The starting design is a 75-residue minibinder that lays its first strand against the strands of its target, a YtkA-like domain-containing protein from Campylobacterales. Its first helix and second strand help surround a target loop rich in methionine and proline.

Target sequence: MKTLAKLLFVALLGAGTLHAAAFEKVANSNATHVTLTAEKPLTTGSNTIMLVIGDEKLSDAQVSIKVFMPAMPGMAHMEEMSEAKNLGGGKYETEVNFSMPGTWQMQILITPKEGKAIRVKTSFNI

Starting binder sequence: DYYYYRYYKYEYFDENGKEYTVYLRVDDKTRKVLKLLFSPDIDPDFIEEIKRDILSRLKYAGYDVSNVEIEYIDD

On the first strand, binder F13 rests against target K121 and T122 and forms backbone hydrogen bonds with S123. Binder Y8, Y10, L24, I54, R57 and L58 gather around the target's M69 to M75 stretch, while binder E49 and D53 hydrogen-bond to target N125 and T103, respectively.

All structures and binding outcomes here come from computation, not from experiments. Each variant alters the baseline, meaning the best binder so far.

The first variant changes D to V at position 14 and L to G at position 24. Predicted binding is greatly reduced. Binder D14 only grazes target K121 and T122, while binder L24 sits against target P73. Glycine removes that nonpolar side chain and may destabilize the second strand, but the model cannot place this variant reliably, and either substitution could be responsible.

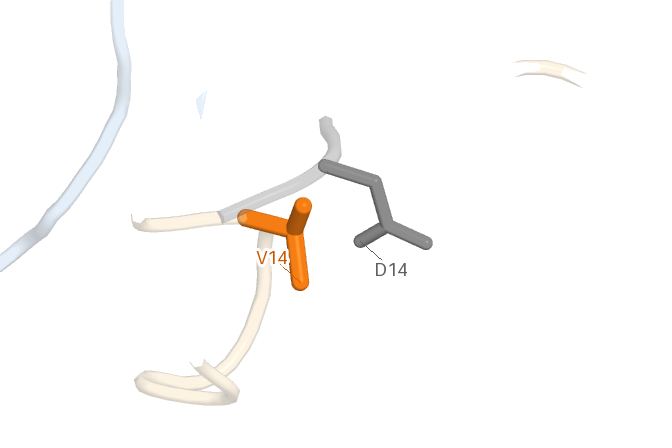
D to V at binder position 14, with the old side chain gray and the new one orange; target residues, blue in close-ups, are too distant to appear here. Only one of the repeated predictions is pictured each time, with dashes for its possible hydrogen bonds; a bond that most other predictions lack is treated as absent in the text.

Changing L to I at position 24 and D to Q at position 53 makes the design less likely to bind, by the model. In the baseline, L24 touches target P73, and binder D53 fits against target G102 and T103. A differently branched or longer side chain might fit poorly, though there is no dependable structure to check.

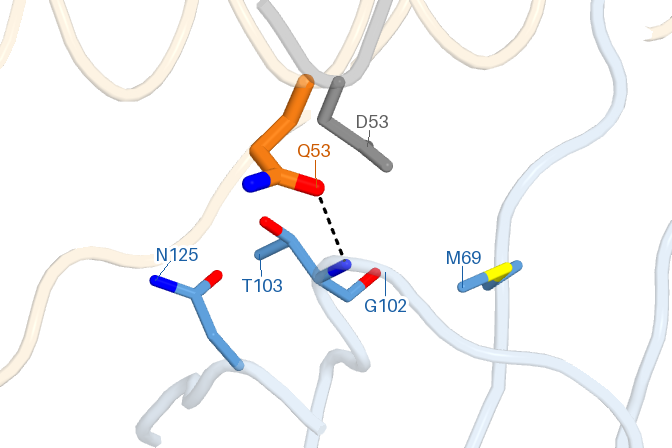
D to Q at binder position 53, with target M69, G102, T103 and N125.

With E to D at position 19 and I to A at position 47, predicted binding is improved. Binder D19 forms a salt bridge to target K121 that E19 lacks, while position 47 has no lasting contact either way. Binder Y12 also moves from target T103 to P70, and binder F13 gains target F68 and Q105, although backbone pairings with target S123 and N28 disappear. The salt bridge plausibly helps but is not tested alone. Both substitutions enter the baseline.

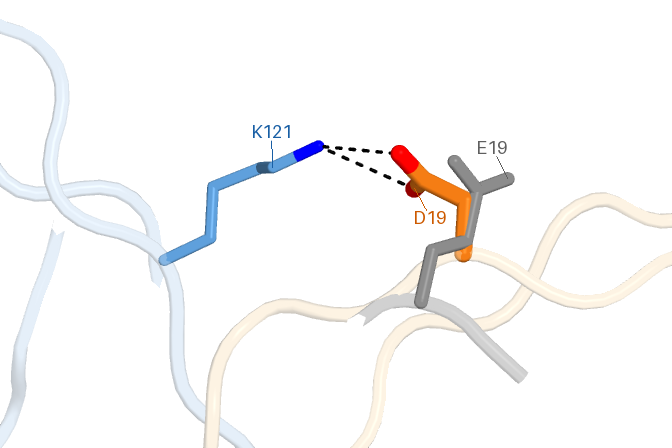
E to D at binder position 19, with target K121.

Next comes N to S at position 16, which leaves predicted binding essentially unchanged. Either polar side chain in this binder loop merely brushes target N28 and K121, so little seems at stake. The baseline keeps N16.

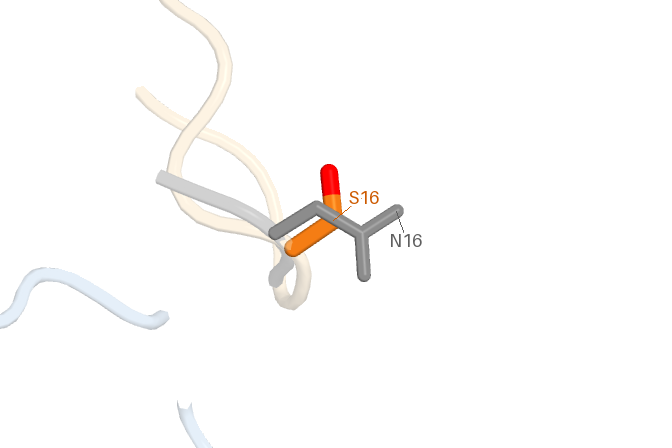
N to S at binder position 16, with no target residue near enough to show.

Substituting D to Q at position 14 reduces predicted binding. Neither residue makes much contact, but binder Y12 loses target P70, binder F13 loses target M106, and binder E15 loses its backbone hydrogen bond to target T122. Aspartate may help position its neighbors on the strand, and it stays.

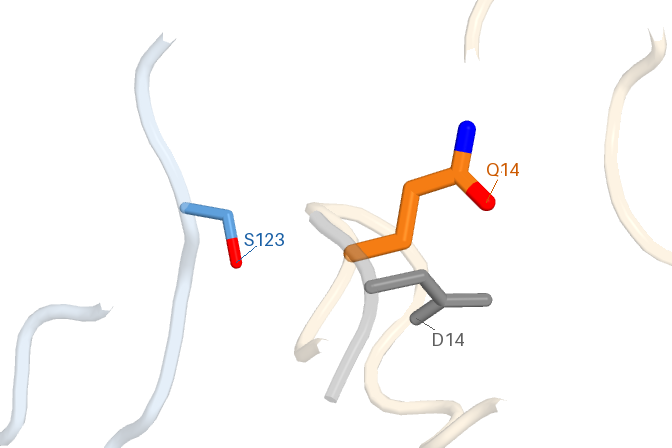
D to Q at binder position 14, with target S123.

After I to H at position 54, the design is about as likely to bind, by the model. Histidine lies against target M72 just as isoleucine does, suggesting that this helix position tolerates some polarity. I54 is retained.

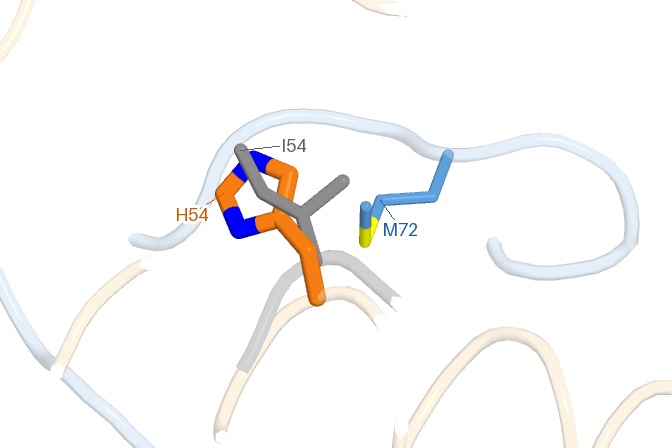
I to H at binder position 54, with target M72.

Another variant pairs D to A at position 28 with L to A at position 58, and predicted binding is sharply reduced. Binder D28 lies in a loop without steady target contact, whereas binder L58 presses on target P73. That makes the lost leucine the likelier cause, but the variant yields no trustworthy placement to confirm it.

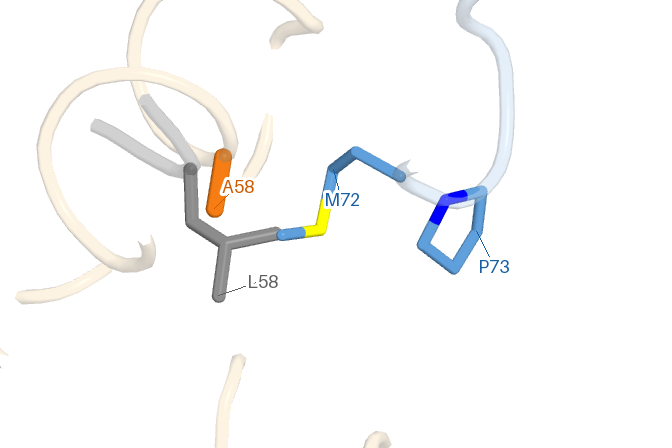
L to A at binder position 58, with target M72 and P73.

Combining Y to F at position 8 with E to N at position 49 improves predicted binding. Binder F8 keeps the ring against target P73 while shedding a hydroxyl. Position 49 gives up its charge and its hydrogen bond, which in this baseline goes to target T103, and settles against target N125. Either change could supply the gain, and both are carried forward.

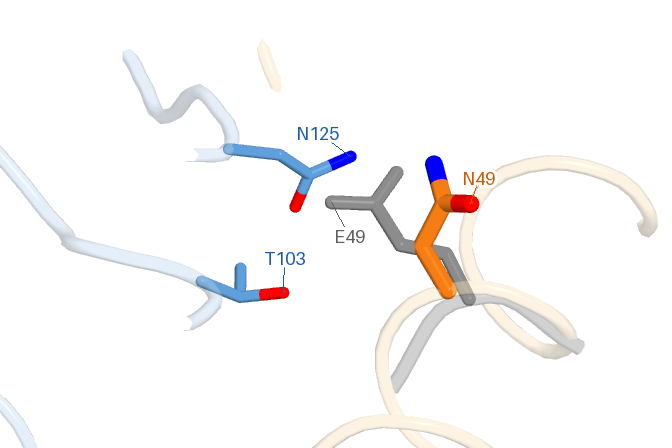
E to N at binder position 49, with target T103 and N125.

For N to S at position 49, predicted binding is about the same. Serine hydrogen-bonds to target N125 where asparagine rests against it, apparently an even trade. N49 remains in the baseline.

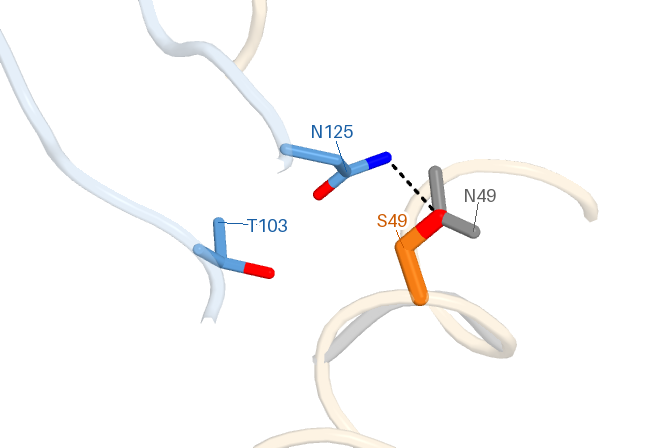
N to S at binder position 49, with target T103 and N125.

Together, F to Y at position 8 and F to V at position 46 make the design much less likely to bind, by the model. Binder Y8 still meets target P73, but V46 lacks the light touch of F46 on target T103 and S123, and binder D53 loses target G102. The large ring at 46 may support the helix, though its effect cannot be separated from the restored hydroxyl at 8.

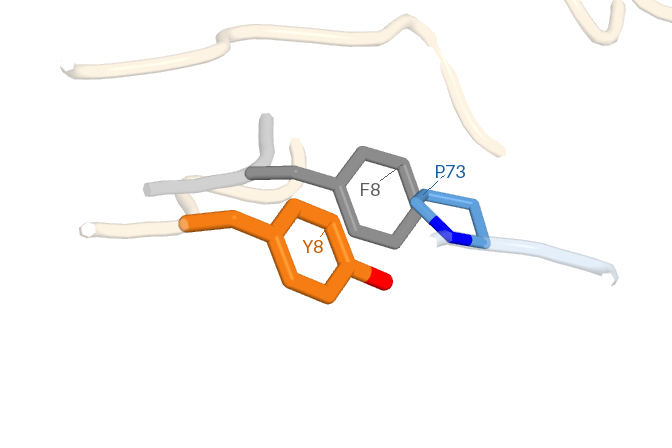
F to Y at binder position 8, with target P73.

When F to Y at position 8 accompanies D to Q at position 14, predicted binding is greatly reduced. The ring stays on target P73. Despite new backbone hydrogen bonds to target Q105 and S123, the binder loses the same contacts with target P70, M106 and T122 as with Q14 alone. This suggests that glutamine shifts the strand, with tyrosine possibly adding to the cost.

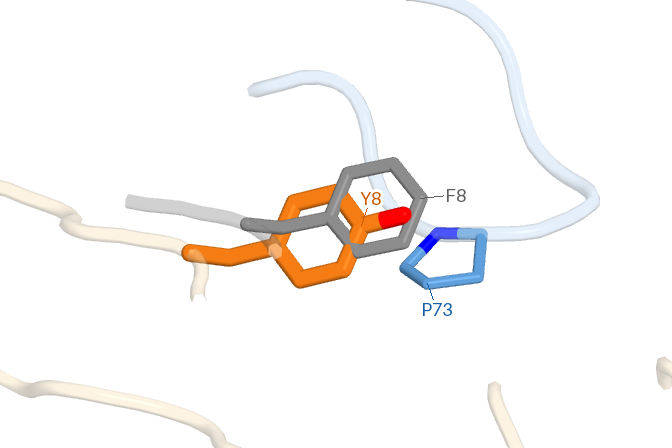
F to Y at binder position 8, beside target P73.

The next variant carries F to Q at position 13 and Y to F at position 60. It is far less likely to bind, by the model. Binder F13 spans target F68, Q105, M106, Q107, K121 and T122, but glutamine retains only K121 and T122 from that patch, while its backbone bonds to target S123. Binder F60 also loses the tyrosine's contact with target M75, so both substitutions may cost useful packing.

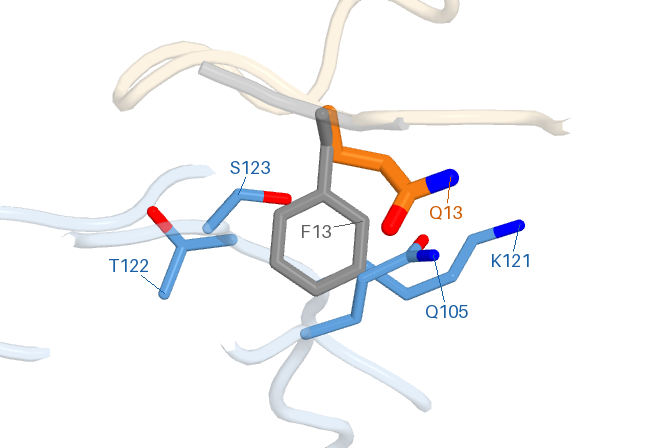
F to Q at binder position 13, with the old binder overlaid on the new pose and target Q105, K121, T122 and S123 shown.

With F to M at position 13 and R to D at position 57, predicted binding is strongly reduced. Methionine preserves packing with target F68, Q105 and K121 but misses the rest of the patch. Binder D57 still touches target M72 and M75, yet loses arginine's contact with target M69 and its hydrogen bond to the P70 backbone. Both replacements seem to cover too little surface.

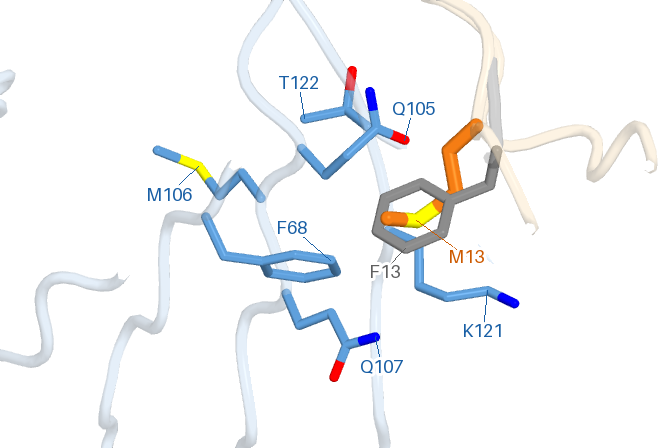
F to M at binder position 13, with target F68, Q105, M106, Q107, K121 and T122.

Introducing Y to W at position 12 and I to S at position 50 reduces predicted binding. Tryptophan meets target P70 and Q105 as tyrosine does, and serine gives up only a glancing contact with target T103. These contacts do not clearly explain the decline.

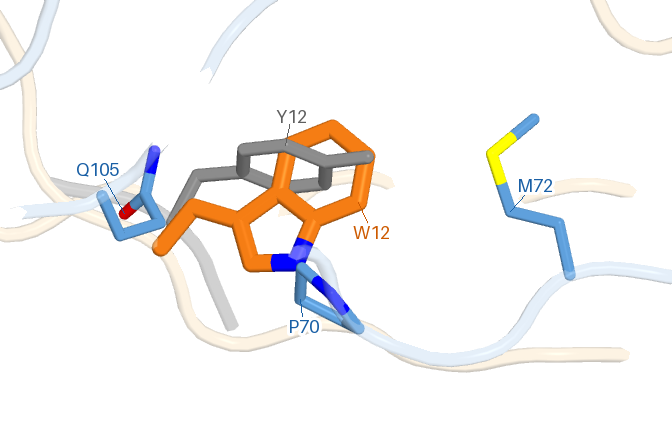
Y to W at binder position 12, with target P70, M72 and Q105.

On its own, L to A at position 58 greatly reduces predicted binding. Alanine cannot reach target P73 as leucine does, and binder Y12 also loses target Q105. With the substitution isolated, leucine's nonpolar bulk appears important for seating the helix against the target loop.

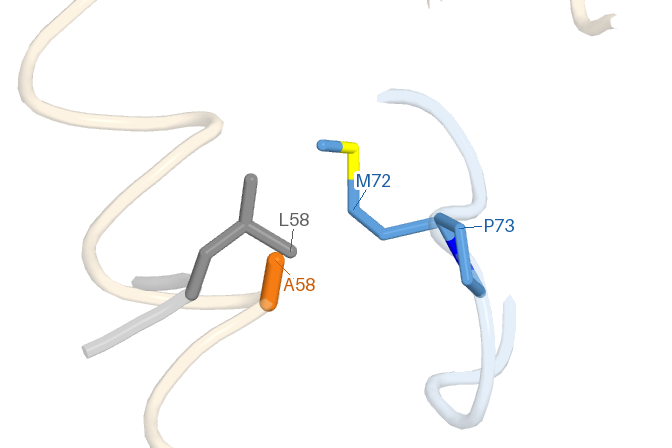
L to A at binder position 58, beside target M72 and P73.

Changing D to T at position 53 makes the design more likely to bind, by the model. Threonine keeps the contact with target G102 and the hydrogen bond to the T103 backbone, while its packing shifts from target T103 to M69. Binder R57, L58 and A61 gain contacts with target A76, M72 and M75, respectively. A compact, uncharged residue offering both a hydroxyl and a methyl probably suits this partly nonpolar spot. T53 joins the baseline.

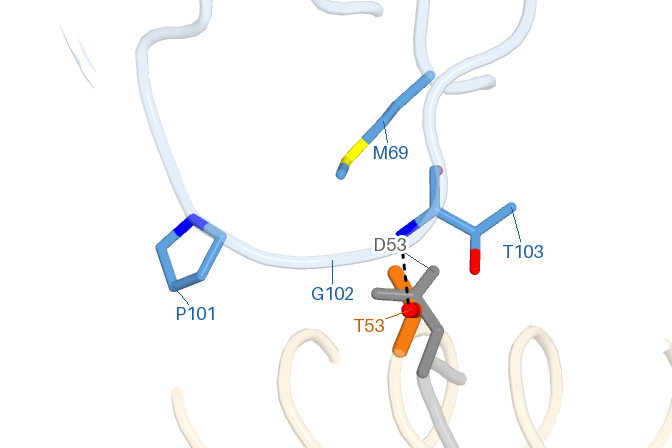
D to T at binder position 53, with target M69, P101, G102 and T103.

On this baseline, L to A at position 58 leaves predicted binding sharply reduced. Leucine lies against target M72 and P73, whereas alanine only skims M72, and binder T53 loses target G102. New contacts from binder L24 and R57 evidently do not compensate.

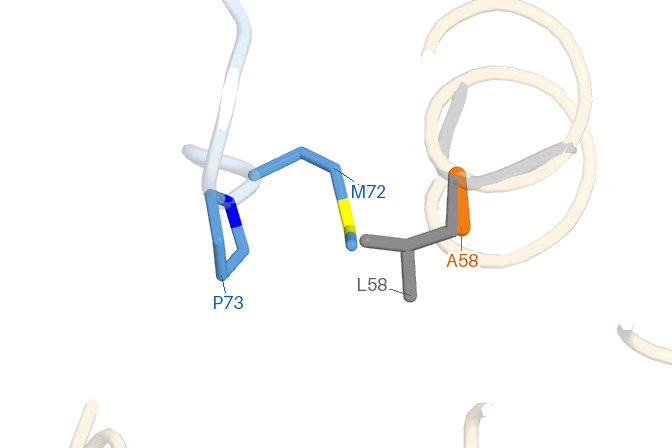
L to A at binder position 58, shown with target M72 and P73.

With V to I at position 26, predicted binding is effectively unchanged. The larger side chain makes fuller contact with target P73, but binder L24 loses its own hold on that proline, so the effects may cancel. V26 stays.

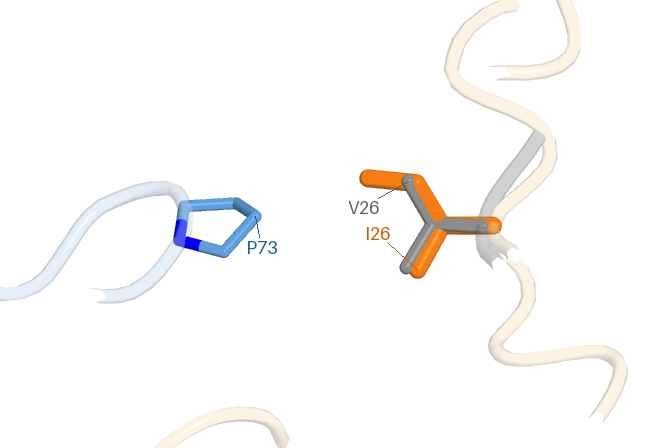
V to I at binder position 26, with target P73.

The best design overall combines Y to F at position 8, E to D at position 19, I to A at position 47, E to N at position 49 and D to T at position 53. Its predicted binding is greatly improved over the start, and its interface is modelled with confidence.

Final binder sequence: DYYYYRYFKYEYFDENGKDYTVYLRVDDKTRKVLKLLFSPDIDPDFAENIKRTILSRLKYAGYDVSNVEIEYIDD

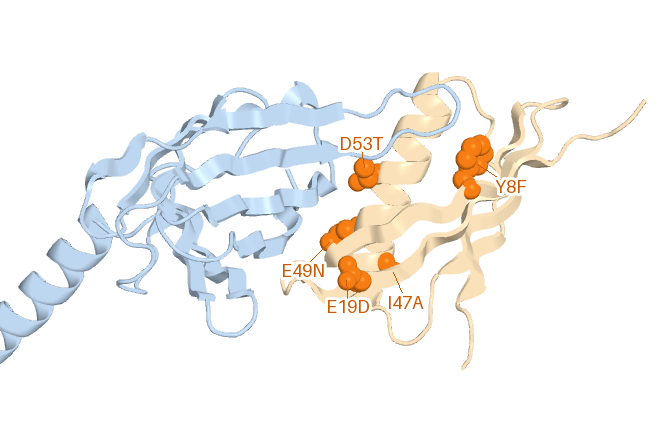
The final complex, with the target pale blue, the binder pale orange and side chains that differ from the start as orange spheres.

Along the target's strands, the predictions favor a broad aromatic side chain, F13, with binder Y12 beside it bridging target P70 and Q105. They also favor designs with aspartate at binder position 14, which seems to position the strand, and at 19, within reach of target K121.

Around the target's methionine and proline loop, the predictions favor nonpolar bulk, most clearly binder L58, accompanied by rings at 8 and 10 and the long reach of R57. Binder position 53 does best with threonine, which both packs and hydrogen-bonds, while a small, neutral polar residue at 49 suits target N125.

The clearest changes to avoid are shrinking binder L58 and placing glutamine at 14. Replacing binder F13, L24, F46 or R57 also looks risky, although that evidence comes only from paired substitutions.